Substitutions in a nanobody designed against Immunity protein 30

The target is Immunity protein 30 from Lachnospiraceae, and the sequence may represent one domain of it.

Target: MKYYKELTAAIISEDFYLTDEIISKIKTEDDSIEYVTMILTFMENNPDIDYGMPGPIVHYVEKYYQSGYEQLLHESVIRKPTVHTLWMFNRVINGSDKPEKEKYLSSLKEISNNIGNVGVIHI

Starting nanobody (VHH), numbered sequentially: QVQLQESGGGLVQAGGSLRLSCAASGSTISGYDVGWYRQAPGKQREFVAISMVVFDYFAGSVKGRFTISRDNAKNTVYLQMNSLEPEDTAVYYCNVDSIVFEYWGQGTQVTVSA

Predicted starting complex, target first:
């Protein structure tokens, strides 16, 4: 991944314009689903960063909707749920047809039970 | 297509309470997560709260003061705002947001006087 270090530094800085500029370079020069996996892993390990709602990296990973994103995201929230990735998962659920939506909602209920009764979570 | 309409805004003194409503038409809202956002003059729209199926989530600035409830028979989501501060002054919007569509209400003005 050519832009891994540059992208992560921009994300940490919470500079959405810089992050979007780097995303534009990725789209034209180094576009790969490997960035989706990297971004989700980064979010798992950095739950307190402001990514935007939605921000530029969310828009980028959602480009892979129906091309592997849903599965990678579902695996991420099962592995290490965060407020932000759960919110990203809700966006997928809200856009899903009824059979798929019911499957994802059942998975969310299991995740919630494993982390206790979830009420208020700080961003 | 979902149409959303916020109501219940108004003028209130600091320390007071308001209950906002997000009424949906065109589709049942009970299967969707509903978000609340706000925009103060000259500022960007900011996240306030989201009602999700398994839990509710709140921005830190409103945590402990705001709560969410639903009335599925009325196809409506409520934002209960307590202990209001002047910094809570904004136009409040509800939305149903997804990876494939985005619906927003028109907004309701909340003004908190000192």
């Amino acid at each position: 991944m050519k832009y891994y270090k540059e992208l992560t530094a921009a994300i940490i800085s919470e500079d959405f314009y810089l992050t979007d500029e780097i995303i534009s370079k990725i789209k034209t020069e180094d576009d790969s689903i490997e960035y989706v996996t990297m971004i989700l892993t980064f979010m798992e390990n950095n739950p307190d960063i402001d990514y935007g709602m939605p921000g530029p990296i969310v828009h980028y990973v959602e480009k892979y909707y129906q091309s592997g994103y849903e599965q990678l995201l579902h695996e991420s929230v099962i592995r290490k749920p965060t407020v932000h990735t759960l919110w990203m998962f809700n966006r997928v659920i809200n856009g899903s047809d009824k059979p798929e939506k019911e499957k994802y909602l059942s998975s969310l209920k299991e995740i919630s039970n494993n982390i206790g009764n979830v009420g208020v979570i700080h961003i | 297509q979902v149409q959303l309409q916020e109501s219940g805004g108004g003028l209130v003194q600091a320390g007071g309470s308001l209950r906002l409503s997000c009424a949906a038409s065109g589709s049942t809202i009970s299967g969707y997560d509903v978000g609340w956002y706000r925009q103060a003059p000259g500022k960007q729209r900011e996240f306030v709260a989201i009602s999700m199926v398994v839990f509710d989530y709140f921005a830190g600035s409103v945590k402990g003061r705001f709560t969410i409830s639903r009335d599925n028979a009325k196809n409506t989501v409520y934002l209960q705002m307590n202990s209001l501060e002047p910094e809570d002054t904004a136009v409040y919007y509800c939305n149903v947001d997804s990876i494939v569509f985005e619906y927003w209400g028109q907004g309701t003005q909340v003004t908190v006087s000192a």

All structures and effects described here come from computational prediction, and no binding was measured.

1. D97S, in CDR3, ranks higher than the starting design. The aspartate forms a salt bridge with target R91 and a backbone hydrogen bond to target N94, whereas the serine hydrogen-bonds to R91. Binder D33 gains a hydrogen bond to N94, and binder F101 stops packing against it. A small neutral partner may suit R91 because it costs less to shield from water than a carboxylate. This variant becomes the parent.

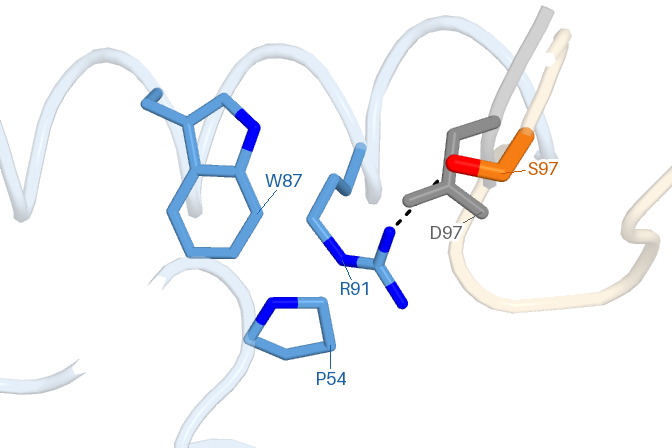
D97S (old side chain gray, new one orange) with target P54, W87 and R91 (blue). Throughout, dashed lines are the polar contacts of just the one model drawn; only those that persist from model to model count as bonds in the text.

2. I99L, in CDR3, makes the modelled interaction much weaker. Both side chains pack against target E62, Y65, Y69, R91 and V92, but leucine loses the backbone-to-backbone hydrogen bond with R91. The pose shifts, CDR2 picks up target V118 and H122, and binder Y37 loses its hydrogen bond to the backbone of target M53. Moving the branch point away from the β-carbon probably changes how the loop sits. The parent is retained.

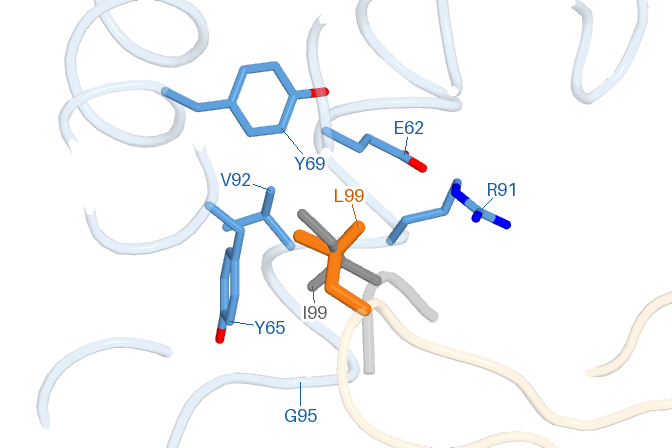
I99L with target E62, Y65, Y69, R91 and V92.

3. V54I, in CDR2, has a positive predicted effect. Both residues pack against target L108. Binder F55 gains contact with target V83, while the D33 hydrogen bond to target N94 and the packing of binder M52 on target N90 disappear. The extra carbon may fill this hydrophobic contact better, though the mixed changes leave the cause uncertain. V54I joins D97S in the parent.

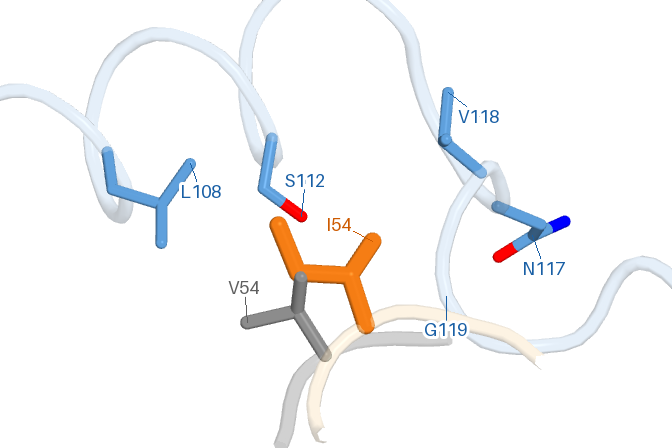
V54I with target L108, S112 and V118.

4. Y32F, in CDR1, ranks about level with the parent. Either ring packs against target N94, suggesting that the tyrosine hydroxyl contributes little. The parent keeps Y32.

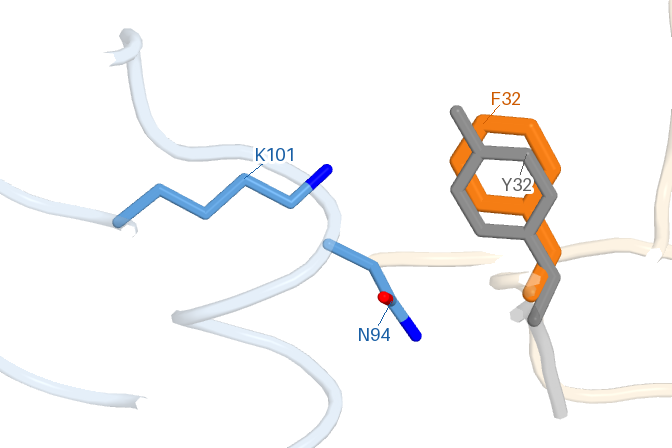
Y32F with target N94 and K101.

5. D33H, in CDR1, is far inferior by the score. The aspartate only grazes target W87, N90, R91 and N94. Histidine hydrogen-bonds to N90, packs on N90 and I93, and makes a backbone hydrogen bond to N94. The pose shifts, however, and despite further new contacts, binder Y37, M52 and F55 lose their links to target M53, W87 and V83, respectively. The ring seems to make its contacts at the expense of the wider fit, and D33 stays.

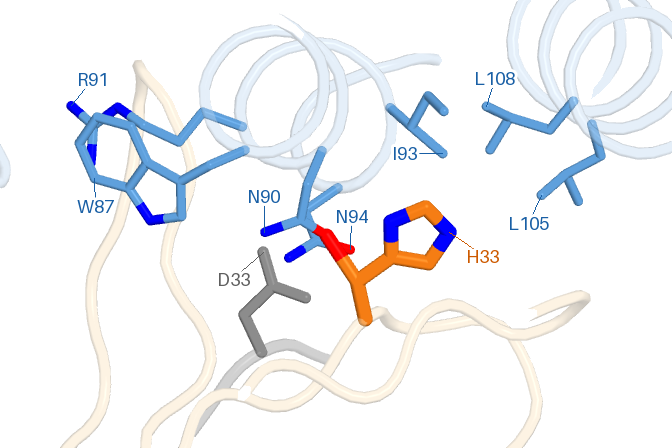
D33H with target W87, N90, R91, I93 and N94.

6. With S98Y, in CDR3, the nanobody is much less likely to bind, by the model. Serine packs against target N94; tyrosine gives this up and makes a backbone hydrogen bond to target R91. In the shifted pose, binder Y32 leaves N94, and binder I99 loses its backbone bond to R91 and its packing on target V92. The ring is probably too bulky for this position, and the variant is dropped.

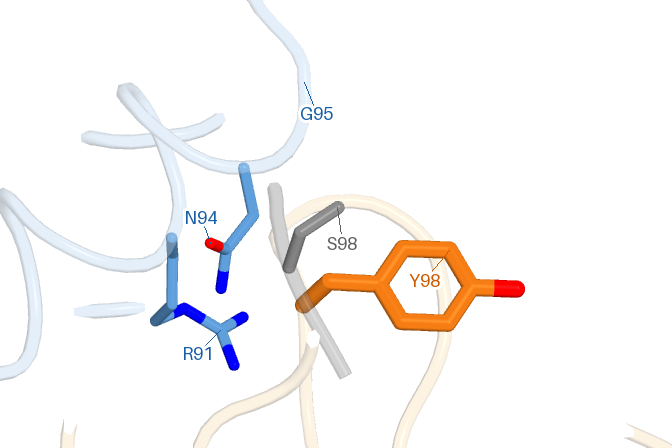
S98Y with target R91, N94 and G95.

7. V100E, in CDR3, has a strongly negative predicted effect. Valine packs against target Y65 and G95, while glutamate packs on and hydrogen-bonds to Y65 but loses G95. New bonds from binder D33 to target N94 and binder I54 to target H122 do not compensate. A long, charged side chain appears ill-suited to the surface between an aromatic ring and a glycine. The parent keeps V100.

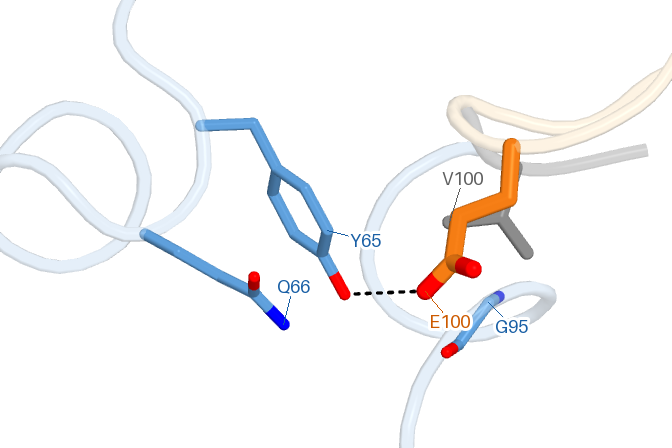
V100E with target Y65, Q66 and G95.

8. S98A ranks lower than the parent. Alanine retains the serine's packing on target N94 and adds target R91, so the contacts do not explain the decline. The hydroxyl may favor the loop's conformation or suit its polar surroundings. Serine is retained.

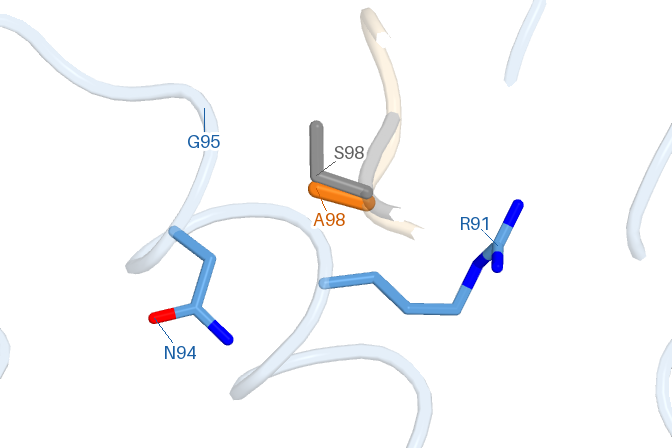
S98A with target R91, N94 and G95.

9. For I99D, the modelled interaction gets much weaker. Aspartate keeps the backbone bond to target R91 and packs on target E62, Y65 and V92, but loses the isoleucine's packing on Y69 and R91. It also brings a negative charge close to target E70. Repulsion and reduced hydrophobic contact are the likely costs, and the parent is unchanged.

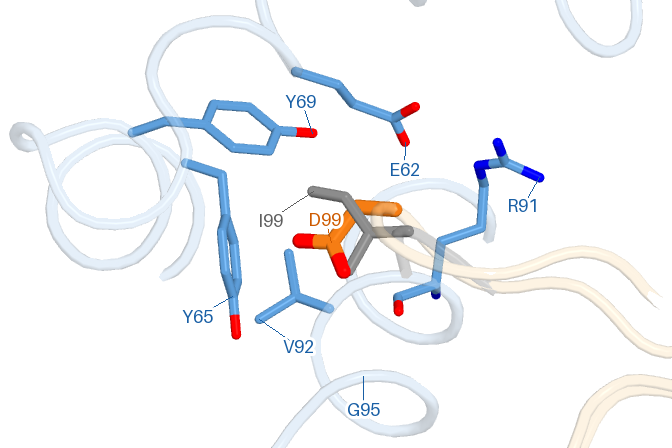
I99D with target E62, Y65, Y69, R91 and V92.

10. I99W ranks far lower. Tryptophan contacts target E62, Y65, V92 and G95, but lacks the isoleucine's packing on Y69 and both its packing and backbone bond with R91. The pose shifts, and neighboring binder V100 loses target Y65 and G95. The indole seems too large for the pocket, displacing the loop that carries it. The variant is discarded.

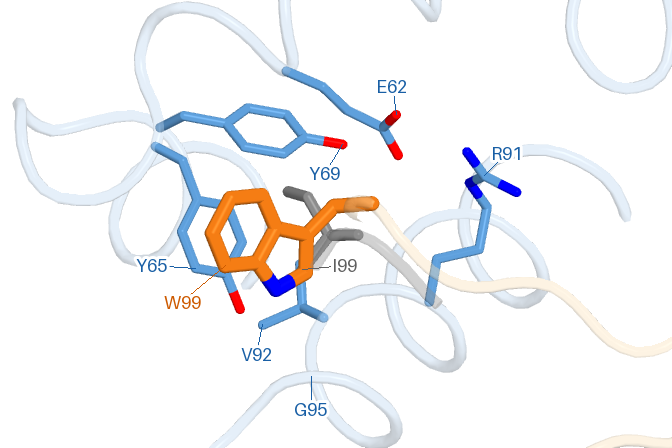
I99W with target E62, Y65, V92 and G95.

11. The predicted effect of I99T is negative. Threonine preserves the backbone bond to target R91 and the packing on target E62, Y65, R91 and V92, but does not reach Y69; binder F101 regains target N94. Its β-branch may hold the loop in place, while its hydroxyl probably suits the largely nonpolar pocket poorly. I99 remains.

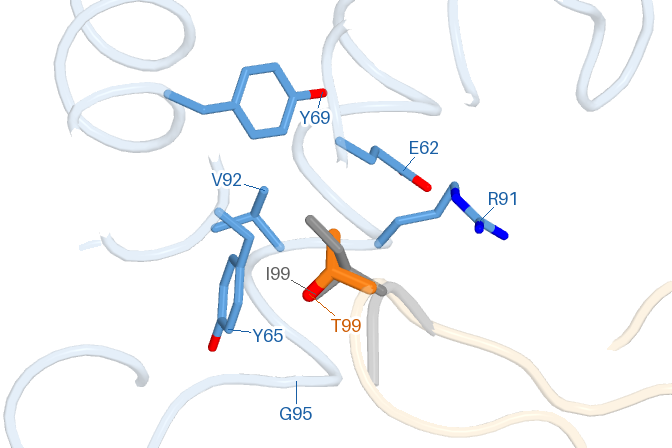
I99T with target E62, Y65, Y69, R91 and V92.

12. S98K is far inferior to the parent by the score. Like serine, lysine packs against target N94, but the pose shifts: binder Y32 loses N94 and binder V100 loses target G95, while binder I54 gains target H122 and I123. As with tyrosine, a large side chain appears to unseat the loop, and a positive charge near target R91 may add to the cost. The parent keeps S98.

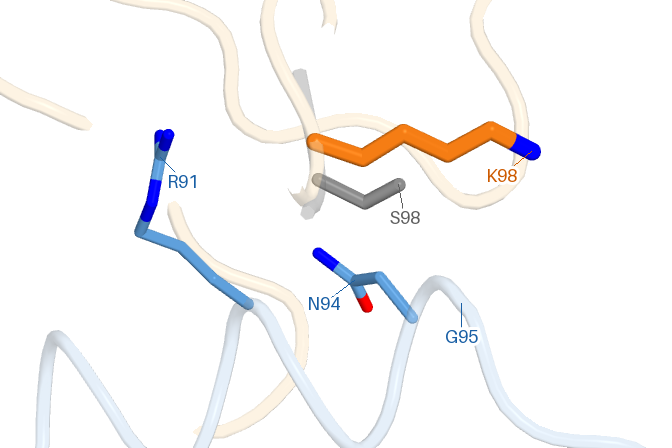
S98K with target R91, N94 and G95.

13. Y57R, in CDR2, makes the nanobody more likely to bind, by the model. Arginine keeps the tyrosine's packing on target M53 and V83 and adds a hydrogen bond to target H84. Its aliphatic stem can stand in for the ring while its guanidinium group reaches a polar partner, which plausibly explains the gain. The parent now carries D97S, V54I and Y57R.

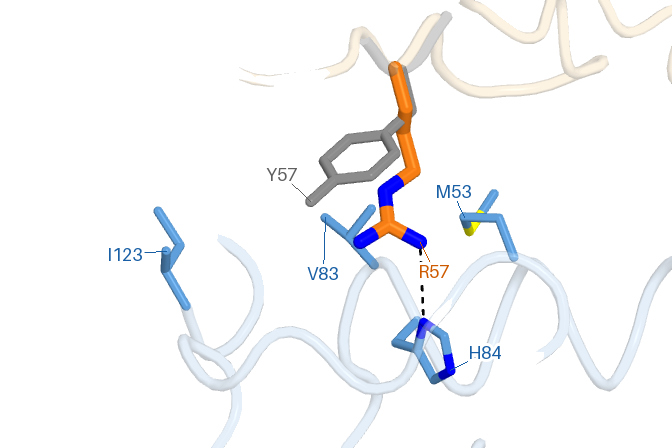
Y57R with target M53, V83 and H84.

14. I99V leaves the modelled interaction essentially unchanged. Valine loses target Y69 but keeps the packing on target E62, Y65, R91 and V92 and the backbone bond to R91. Threonine makes the same contacts yet ranks below its parent, which suggests that nonpolar character matters more than reaching Y69. The leucine result points to β-branching as a further requirement. The parent retains isoleucine.

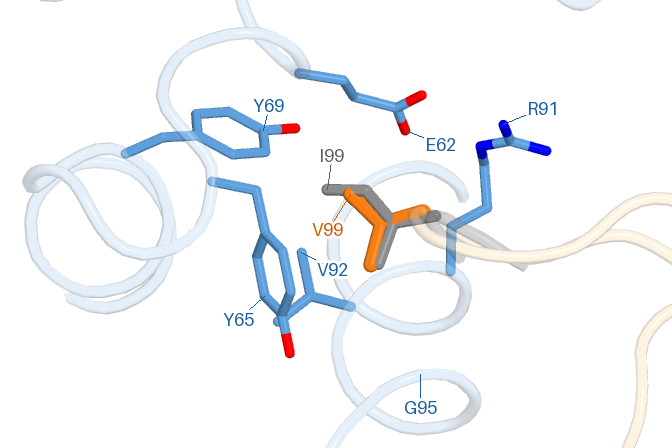
I99V with target E62, Y65, Y69, R91 and V92.

15. V100W makes the modelled interaction far weaker. Tryptophan keeps the valine's contacts with target Y65 and G95, adds Q66, and hydrogen-bonds to the G95 backbone. Next to it, however, binder I99 loses target Y69, V92 and the backbone bond to R91. The larger residue apparently pries its neighbor from the pocket, and it is not adopted.

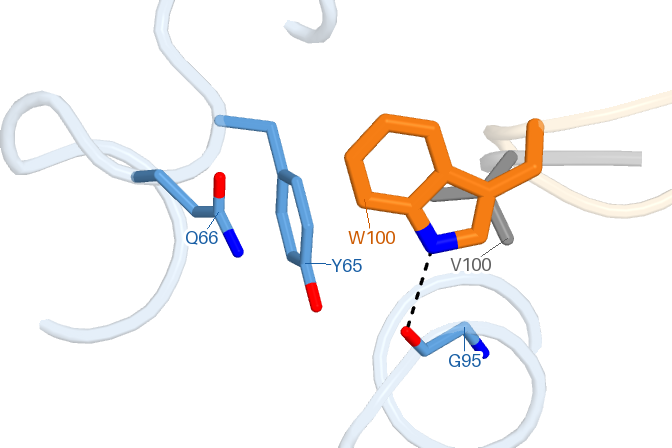
V100W with target Y65, Q66 and G95.

16. V100L is inferior by the score. Leucine packs against target Y65 and G95 just as valine does, and binder I50 gains target W87, so no lost contact accounts for the result. Together with the glutamate and tryptophan variants, it suggests a preference for a compact, β-branched residue. V100 stays.

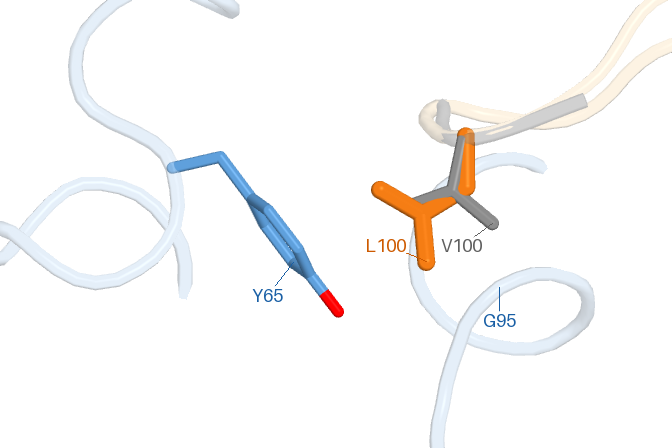
V100L with target Y65 and G95.

17. G31L, in CDR1, has a roughly neutral predicted effect. Glycine and leucine alike make only marginal contact with target N94, and binder Y32 stops packing on N94 at no evident cost. This position appears peripheral to the interface, and the parent keeps glycine.

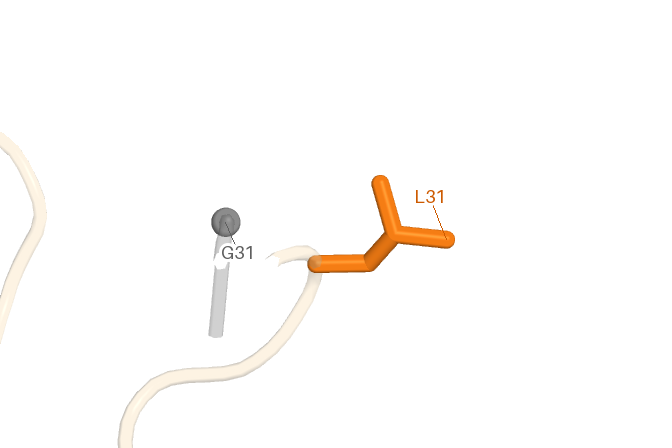
G31L, with no target residue close enough to be drawn.

18. I50F, in CDR2, ranks lower than the parent. Phenylalanine retains the isoleucine's packing on target M53 and adds target W87. The contacts offer no explanation, although a rigid ring may fit less comfortably here. I50 is retained.

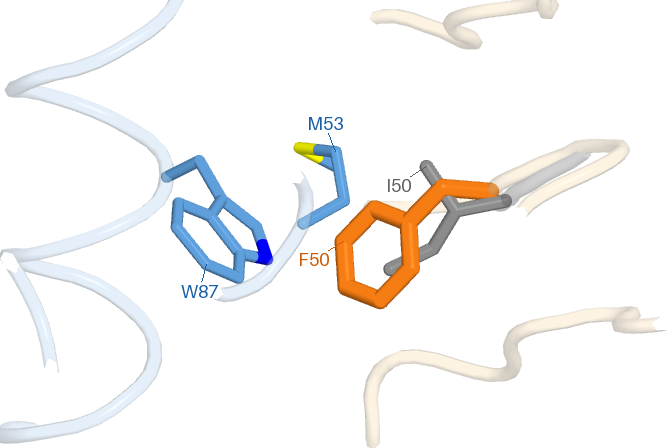
I50F with target M53 and W87.

The best design overall combines V54I, Y57R and D97S. It ranks far higher than the starting nanobody, and its interface is predicted with confidence.

Final nanobody: QVQLQESGGGLVQAGGSLRLSCAASGSTISGYDVGWYRQAPGKQREFVAISMVIFDRFAGSVKGRFTISRDNAKNTVYLQMNSLEPEDTAVYYCNVSSIVFEYWGQGTQVTVSA

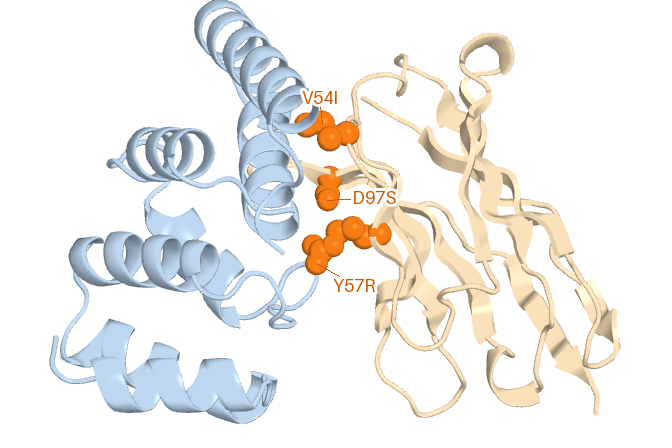
The final complex, with the target in pale blue, the binder in pale orange and the side chains that differ from the start as orange spheres.

Against this target, the predictions favor a compact CDR3 seated against the helical surface. Binder position 99 anchors it, best with a nonpolar, β-branched residue (isoleucine or valine) that packs among target E62, Y65, R91 and V92 and preserves the backbone bond to R91. Around this anchor, the model prefers serine at 97 to hydrogen-bond with target R91, serine at 98 against target N94, and valine at 100 against target Y65 and G95.

The favored CDR2 supplies mostly hydrophobic packing: binder I50 on target M53, M52 on target W87, I54 on target L108, and F55 on target V83 and L86. Arginine at binder position 57 combines packing with a hydrogen bond to target H84. Framework residues Y37 and F47 also hold target M53, and in CDR1, D33 hydrogen-bonds to target N90, while positions 31 and 32 tolerate the substitutions tried.

The predictions disfavor bulky or charged residues at binder positions 98 to 100, leucine at 99 or 100, threonine at 99, alanine at 98, and the rings tried at 33 and 50. Extra contacts are not enough in themselves: every variant that shifts the pose or breaks the backbone bond between binder position 99 and target R91 ranks far lower.